# Side-chain replacements in a nanobody designed against YceD

The target was the large ribosomal RNA subunit accumulation protein YceD from Gammaproteobacteria.

Target sequence: MDELPEYIYPARLAGQGRRLRGLMRLANMARLAEWIETRDGSVAVEAAFFDTDEGLHRAHGEVSGTLTVRCQRCMEPMELPVRSGLKLQFVEEASKIEPEDDYEIVRMTRGPTSLLEVIEDELILALPMAPMHPEGRCSATSTTQSSKSPLAEASEPLRGH

Starting nanobody, numbered sequentially along the chain: QVQLVESGGGLVQPGGSLRLSCAASGFTFSSYSMGWFRQDPGKEREFVAALVVRRNITAYADSVKGRFTISRDNAKNTLYLQMNNPKPEDTAVYYCARSSGTRVLRGLRDVEYWGQGTQVTVSS

Predicted structure:
């Protein structure tokens, strides 16, 4: 799949009924980088842009991929699959419109709109506050126990972060 | 000129309650994600809670979930943090924060404007 542009004109895409489908690289996501272990790879993005009968600029789509994060139980890297739906409404910068029907508001400035920032936000929102391997998938030598009472069961030093 | 002015800090006993306010001006209040961060001396500010306009949700740090509640009053242009059952480790300067738009507020790089802060002290 081709790499998607970092910047778009959502009102133009919506008026044209355009569909975008492609990749966005994690290496370009500086805010997400604070929360993930590696910036290698990309996420897949699909978005269908459209205007409503009332002239609203909207998009429906999906972001999917796999992030590498740190398990908070064993402190080792873990893969976190992400599959998140997009329901976006693009509004002018000064608009006082509030979200409706589960639509998320994205403000358009005078220039192009950052698709990268929209997707980066989606990924940050998809991160759990305390990611953990599924039960039984942590390393035995680095295991803190489940979320119940790790202190009572910690017999070996926790490695790393 | 964006202004964020916190108030309502002070001394509170463990198990009590306190409500912080952030009066906002200079922008369309309901259109921006806003939240609260806090800071111990010598440490970086840390996320506490946010209203994320893009997704119309509230988000909380694990350490305060179930005890603190973020809310806002759009008619008064005021953001609130209700602090129930505070603990000594909640002692900090609390900062009101606004994003550059509807985007997420989770880390320091997400914040465009800060208030000056209000001290909350939870007696031990």
């Amino acid at each position: 799949m081709d790499e998607l542009p970092e910047y778009i004109y959502p009102a133009r895409l919506a008026g044209q009924g355009r569909r975008l489908r492609g990749l966005m690289r994690l290496a370009n996501m500086a805010r997400l980088a604070e929360w993930i272990e590696t910036r290698d790879g990309s996420v897949a993005v699909e978005a269908a842009f459209f205007d409503t009968d009332e002239g609203l600029h909207r998009a429906h789509g999906e972001v999917s991929g796999t992030l590498t994060v740190r398990c908070q139980r064993c402190m080792e890297p873990m893969e976190l699959p992400v599959r998140s739906g997009l329901k976006l409404q693009f509004v002018e910068e000064a608009s006082k419109i509030e979200p409706e029907d589960d639509y998320e508001i994205v403000r358009m400035t005078r220039g192009p709109t950052s698709l990268l920032e929209v997707i980066e936000d989606e990924l940050i929102l998809a991160l759990p506050m305390a990611p953990m391997h599924p039960e039984g998938r942590c390393s035995a030598t680095s295991t803190t126990q489940s979320s119940k009472s790790p202190l009572a069961e910690a017999s070996e030093p926790l490695r790393g972060h | 000129q964006v202004q964020l002015v916190e108030s309502g800090g002070g001394l509170v006993q463990p198990g009590g309650s306190l409500r912080l306010s952030c009066a906002a001006s200079g922008f369309t209040f309901s259109s921006y994600s806003m939240g609260w961060f806090r800071q111990d001396p010598g440490k970086e500010r840390e996320f506490v809670a946010a209203l994320v306009v893009r997704r119309n949700i509230t988000a909380y740090a694990d350490s305060v979930k179930g005890r603190f509640t973020i809310s806002r009053d759009n008619a008064k242009n005021t953001l609130y943090l209700q602090m129930n059952n505070p603990k000594p480790e909640d002692t900090a300067v609390y900062y009101c924060a606004r994003s550059s738009g509807t985007r997420v507020l989770r880390g320091l790089r997400d914040v465009e404007y800060w208030g000056q802060g209000t001290q909350v002290t939870v007696s031990s």

All structures, and all judgments of whether a change raised, lowered or preserved binding, were computed rather than measured.

## R54T and R106Q

Together, R54T and R106Q were predicted to destabilize the complex greatly. In the starting design, Arg54 of the binder's CDR2 formed salt bridges with target Glu104, Asp121 and Glu122. Arg106 of CDR3 lay against target Trp35 and Ile124 and hydrogen-bonded to the backbone of Ile124, Leu127 and Pro128. Both replacements removed charge and reach, but the variant could not be placed reliably, and their effects could not be separated. The starting sequence remained the working design.

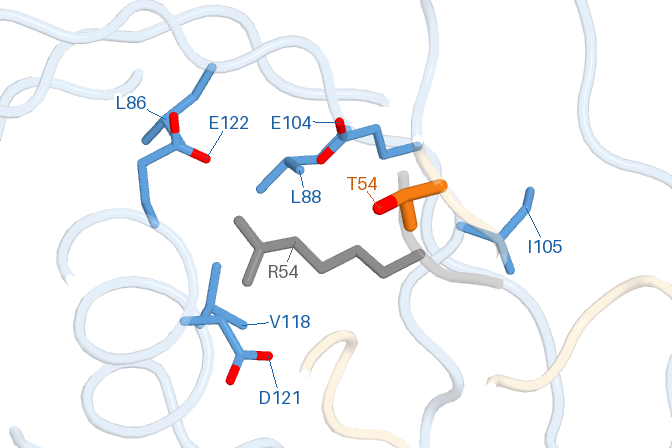
R54T near target Glu104, Asp121 and Glu122, with the old side chain in gray, the new one in orange and target residues in blue. Dashes in these pictures mark polar contacts in a single prediction; only those that persist from model to model count as bonds in the text.

## D110E

The predicted consequence of D110E was weaker binding. Binder Asp110, in CDR3, formed a salt bridge with Arg31 on a target helix. Glutamate preserves the charge but adds a methylene group, so the geometry of this pair may have mattered. With no dependable structure for the variant, that remained an inference. Asp110 was retained.

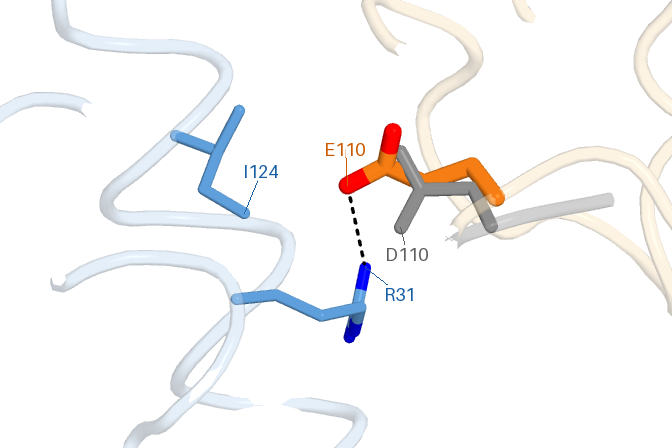
D110E beside target Arg31 and Ile124.

## T102I, R103K and R106T

For T102I, R103K and R106T, all in CDR3, binding was expected to fall sharply. Binder Thr102 had hydrogen-bonded to the backbone of target Ile105, and Arg103 had paired with target Glu117. Isoleucine has no hydroxyl, lysine offers fewer hydrogen-bonding directions than arginine, and threonine is much shorter than Arg106. Any of these differences could have contributed. The variant's position was uncertain, and it was discarded.

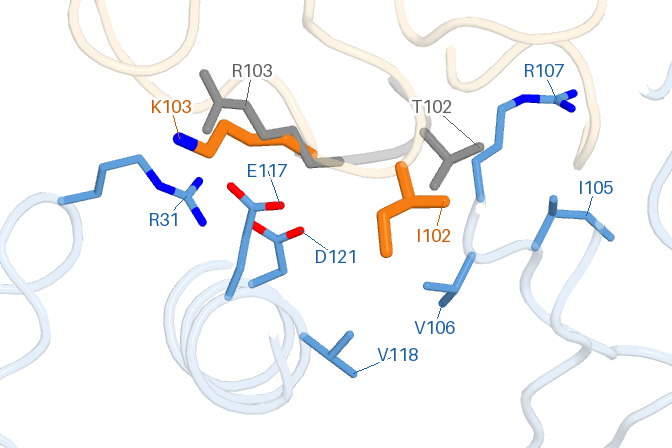
T102I and R103K, laid onto the earlier design's pose, near target Arg31, Ile105 and Glu117.

## S31F and R106K

The variant carrying S31F and R106K destabilized the modelled complex and was set aside. Binder Ser31, in CDR1, had made hydrogen bonds to target Arg107 and the backbone of Ser95, and phenylalanine has no polar side-chain group. Lysine at binder position 106 kept the charge but lacked the flat guanidinium group that suits both tryptophan rings and backbone carbonyls. No trustworthy arrangement emerged to show which change mattered.

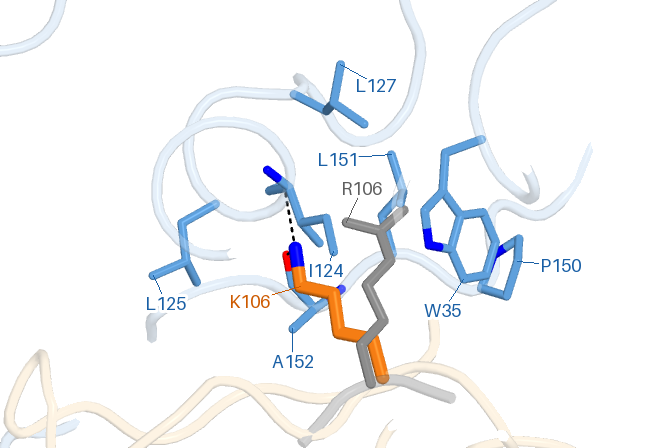
R106K near target Trp35, Ile124 and Leu127.

## S31N, N56K and I57T

The combination of S31N, N56K and I57T strengthened predicted binding. Binder Asn31 kept the hydrogen bond to target Arg107 and also rested against it, although the bond to Ser95 was lost. In CDR2, Asn56 had packed against target Pro99, whereas Lys56 only brushed the surrounding loop. Ile57 had grazed target Leu125, and Thr57 made no lasting contact. Elsewhere, framework Phe47 came to lie against target Met129.

A positive charge near the loop's Glu98, Glu100 and Asp101 may have helped, but no single replacement could be credited. All three entered the working design.

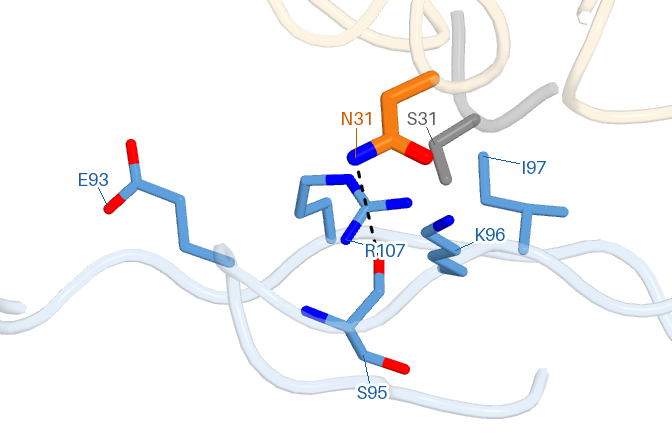
S31N near target Glu93, Ser95 and Arg107.

## K56R and S100E

With K56R and S100E, binding was expected to rise. Where lysine had only skimmed the target loop, binder Arg56 packed against Pro99 and hydrogen-bonded to the backbone of Asp101 and Tyr103. Arginine is well equipped to donate hydrogen bonds to exposed carbonyls. Binder position 100, in CDR3, made no consistent contact as either serine or glutamate.

Binder Asp110 gained packing against target Arg31, while Arg54 lost its salt bridge to target Asp121, Val104 its packing on Ile124, and Arg106 its bond to Leu127. Arg56 offered the more visible explanation, though it was not tested alone. Both replacements were carried forward.

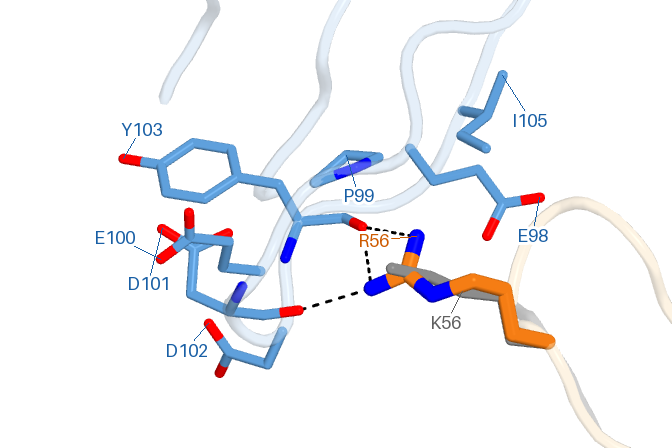
K56R beside target Pro99, Asp101 and Tyr103.

## R54V

R54V strongly destabilized the predicted complex. Valine still touched target Glu104, but the salt bridges to Glu104 and Glu122 disappeared, as did hydrogen bonds to the backbone of Ile105 and Val118. The binder shifted, and its Arg56 released target Asp101 and Tyr103. New packing of binder Thr28 on target Lys96, and of Val104 on Ile124, did not compensate.

This single replacement suggested that a long, positive side chain in the acidic patch also held neighboring contacts in register. Arg54 stayed.

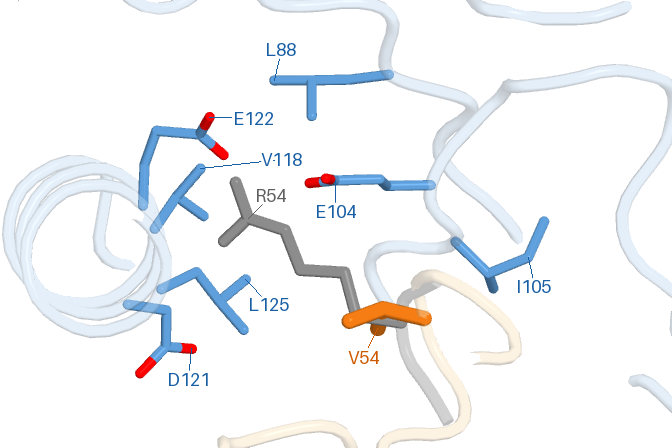
R54V near target Glu104, Ile105, Val118 and Glu122.

## R56Y and D110F

Pairing R56Y with D110F greatly weakened computed binding and left the binder's placement unresolved. Tyrosine could in principle lie against target Pro99, but would be unlikely to reproduce the backbone hydrogen bonds of binder Arg56. Phenylalanine could not replace Asp110 in the salt bridge with target Arg31. Neither replacement was adopted.

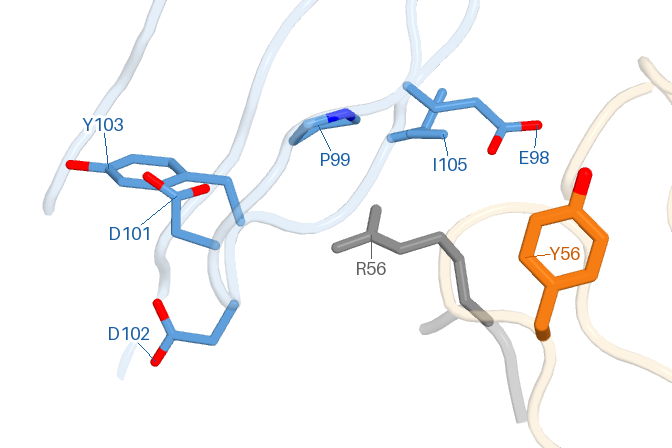
R56Y, laid onto the earlier design's pose, near target Pro99, Asp101 and Tyr103.

## R106P and G107R

For R106P and G107R, the model expected binding to drop steeply. Binder Arg106 had packed against target Trp35, Ile124 and Met129, while Gly107 lay at the edge of Glu34 and Trp35. Proline restricts the backbone, and replacing glycine removes flexibility, so CDR3 may have changed shape. No reliable structure was available to check this, and the working design stood.

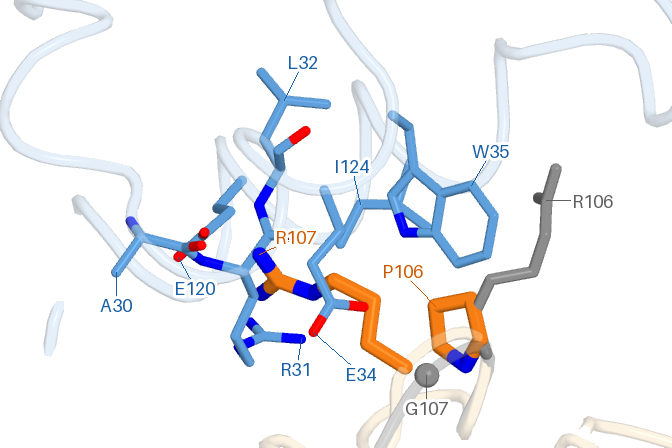
R106P and G107R, laid onto the earlier design's pose, near target Glu34, Trp35 and Ile124.

## N31Y, R55W and R106Y

N31Y, R55W and R106Y together were predicted to destabilize the complex severely, and were not kept. Binder Asn31 had hydrogen-bonded to target Arg107 and the backbone of Glu93. Arg55, in CDR2, had formed salt bridges with target Glu104 and Glu122 while resting on Leu125. Losing the charges of Arg55 and Arg106 was a plausible cause, but the variant had no well-defined fit, and the result gave no verdict on any one aromatic ring.

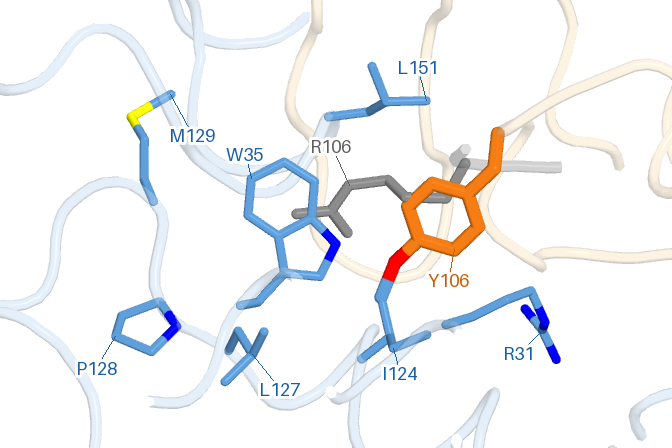
R106Y near target Trp35, Ile124 and Met129.

## R55F, R103K and R109G

The computed consequence of R55F, R103K and R109G was much weaker binding. Each affected a salt bridge: binder Arg55 with target Glu104 and Glu122, Arg103 with Glu117, and CDR3 Arg109 with Glu34. Only the lysine preserved a charge, so poorer complementarity to the acidic surface was a reasonable inference. The variant could not be positioned with confidence, and the arginines were retained.

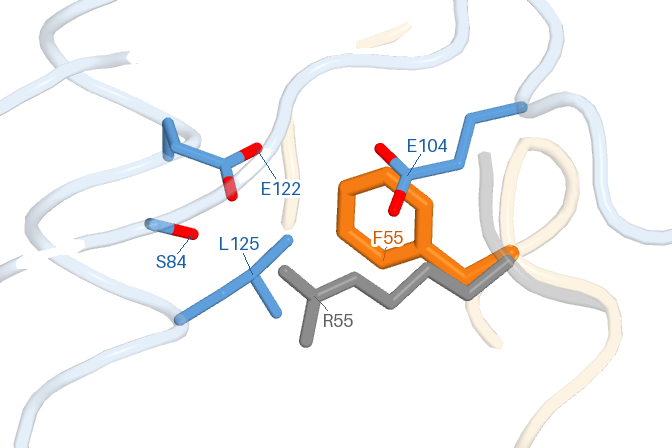
R55F, laid onto the earlier design's pose, near target Glu104, Glu122 and Leu125.

## T102S and R109S

Binding was expected to fall with T102S and R109S. Binder Thr102 had by now come to rest against target Arg107, whereas Ser102 only grazed Asp121. Ser109 hydrogen-bonded to target Glu34, but lacked the arginine's salt bridge, packing and bond to the Ala30 backbone. As the binder shifted, its Arg106 gained hydrogen bonds to the backbone of target Leu127 and Pro128, and Asp110 lost packing on Arg31. The gains apparently did not offset the losses, and the variant was dropped.

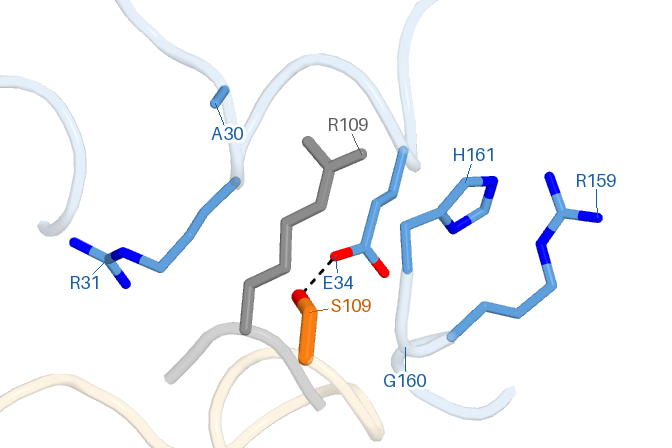
R109S near target Ala30, Arg31 and Glu34.

## R103Y

R103Y alone was predicted to destabilize the complex greatly, and no credible binding geometry was found. Binder Arg103 had packed against target Arg31 despite their like charges, while forming a salt bridge with Glu117. Tyrosine would relieve that repulsion but forfeit the ion pair and add a rigid ring. The arginine's favorable interactions seemed to outweigh the repulsion, and it was kept.

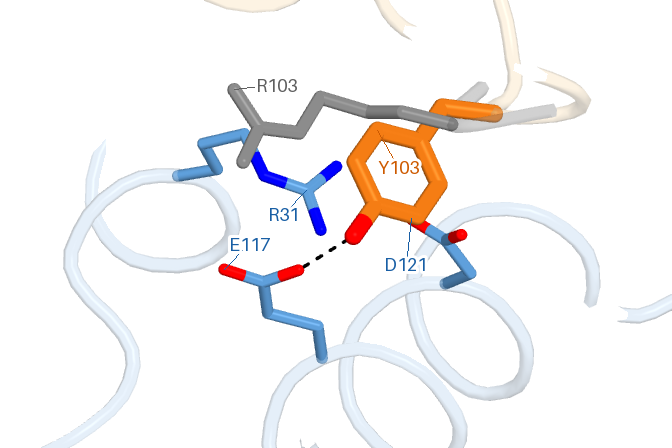
R103Y near target Arg31, Glu117 and Asp121.

## R103K, R106N and D110P

Combining R103K, R106N and D110P weakened modelled binding drastically. Within CDR3, lysine altered the group paired with target Glu117, asparagine shortened the side chain lying on Trp35, and proline removed the charge facing Arg31. The variant's placement was too uncertain to apportion the loss, and the working design was unchanged.

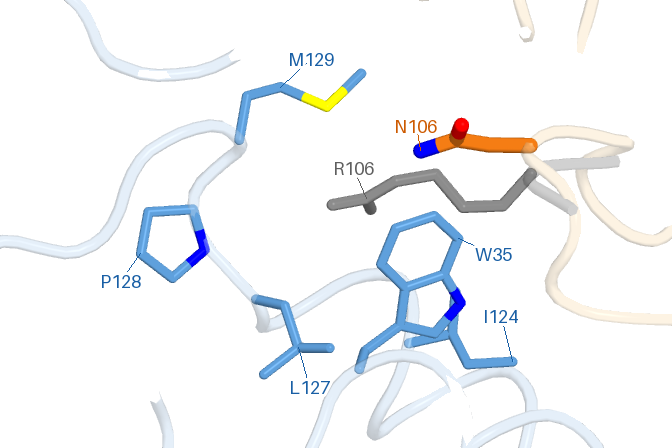
R106N, laid onto the earlier design's pose, near target Trp35, Ile124 and Met129.

## N31Y

For N31Y by itself, the model expected binding to rise. Binder Tyr31 gave up the asparagine's hydrogen bonds to target Glu93 and Arg107, but bonded to the backbone of Ala94 and packed against both Ala94 and Arg107. A ring that covers more surface while still offering a hydroxyl plausibly suited this site. Binder Arg106 also regained its bond to the backbone of target Pro128, while Asp110 lost packing on Arg31.

Tyr31 joined the working design. The earlier loss with N31Y, R55W and R106Y therefore probably arose from the arginine replacements.

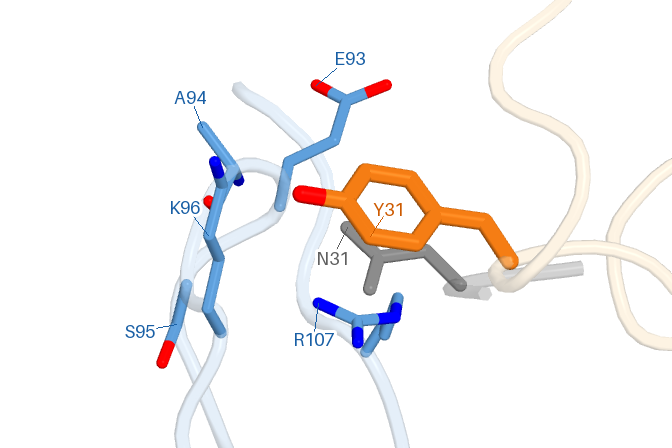
N31Y near target Glu93, Ala94 and Arg107.

## Y31F, R54Y and G107Y

Y31F, R54Y and G107Y strongly destabilized the computed complex, leaving its arrangement in doubt. They removed the hydroxyl of binder Tyr31, took away the charge of Arg54 and added bulk beside target Glu34 and Trp35. Given the R54V result, losing Arg54 might have sufficed, so the hydroxyl's own value remained unknown. None was carried forward.

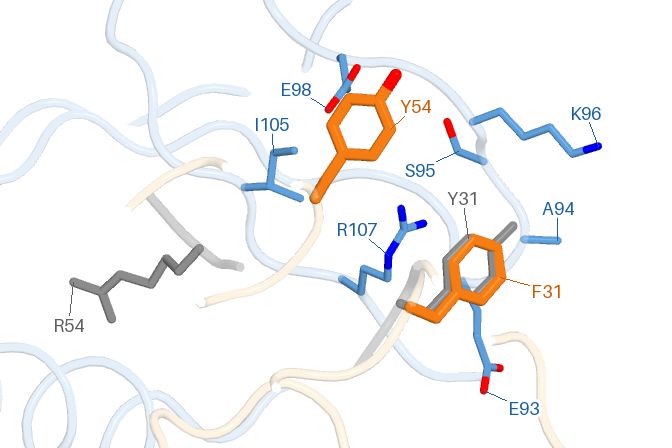
R54Y and Y31F, laid onto the earlier design's pose, near target Ala94, Ile105 and Arg107.

## R55G and R56N

The predicted consequence of R55G and R56N was far weaker binding, with no dependable structure. Glycine removed the binder side chain that bridged target Glu104 and Glu122. Asparagine restored the starting residue at binder position 56, where arginine had come to pack against target Glu98, Pro99 and Ile105 and bond to the loop's backbone. Both changes probably cost contacts, and the variant was discarded.

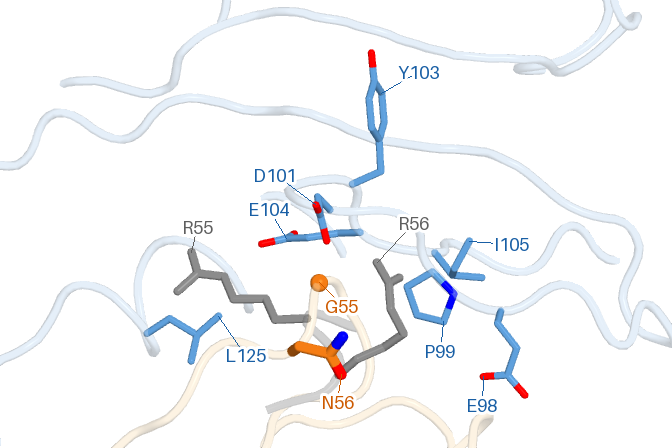
R56N and R55G near target Pro99, Asp101, Glu104 and Leu125.

## The final design

The best design carried S31Y, N56R, I57T and S100E. It was predicted to bind far better than the starting nanobody, and its interface was modelled with confidence.

Final sequence: QVQLVESGGGLVQPGGSLRLSCAASGFTFSYYSMGWFRQDPGKEREFVAALVVRRRTTAYADSVKGRFTISRDNAKNTLYLQMNNPKPEDTAVYYCARSEGTRVLRGLRDVEYWGQGTQVTVSS

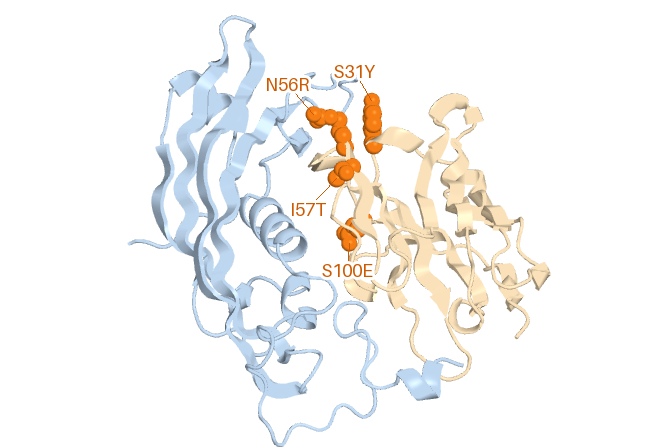
The whole final complex, with the target in pale blue, the binder in pale orange and side chains that differ from the start as orange spheres.

## What the predictions favor against YceD

The predictions favored arginines throughout binder positions 54 to 56. Arg54 and Arg55 paired with target Glu104 and Glu122, and Arg56 engaged the backbone of the loop from Pro99 to Tyr103. At binder position 31, tyrosine was preferred to asparagine against target Ala94 and Arg107.

In CDR3, the favored arrangement placed Arg103 opposite target Glu117, Asp110 opposite Arg31, and Arg106 along Trp35, Ile124 and Met129, with Arg109 bonding to the Ala30 backbone. Binder Val52 and Val104 supplied nonpolar packing on target Leu125, as Phe47 did on Met129, though these positions were never varied. Thr57 and Glu100 had no demonstrated role of their own.

The clearest changes to avoid, each tested alone, were valine at binder position 54, tyrosine at 103 and glutamate at 110. Every variant that replaced Arg55 or Arg106 also had weaker predicted binding, although always in combination with other replacements. Overall, the predictions favored preserving the charge pairs and using long side chains that could both pack against the target and hydrogen-bond to its backbone.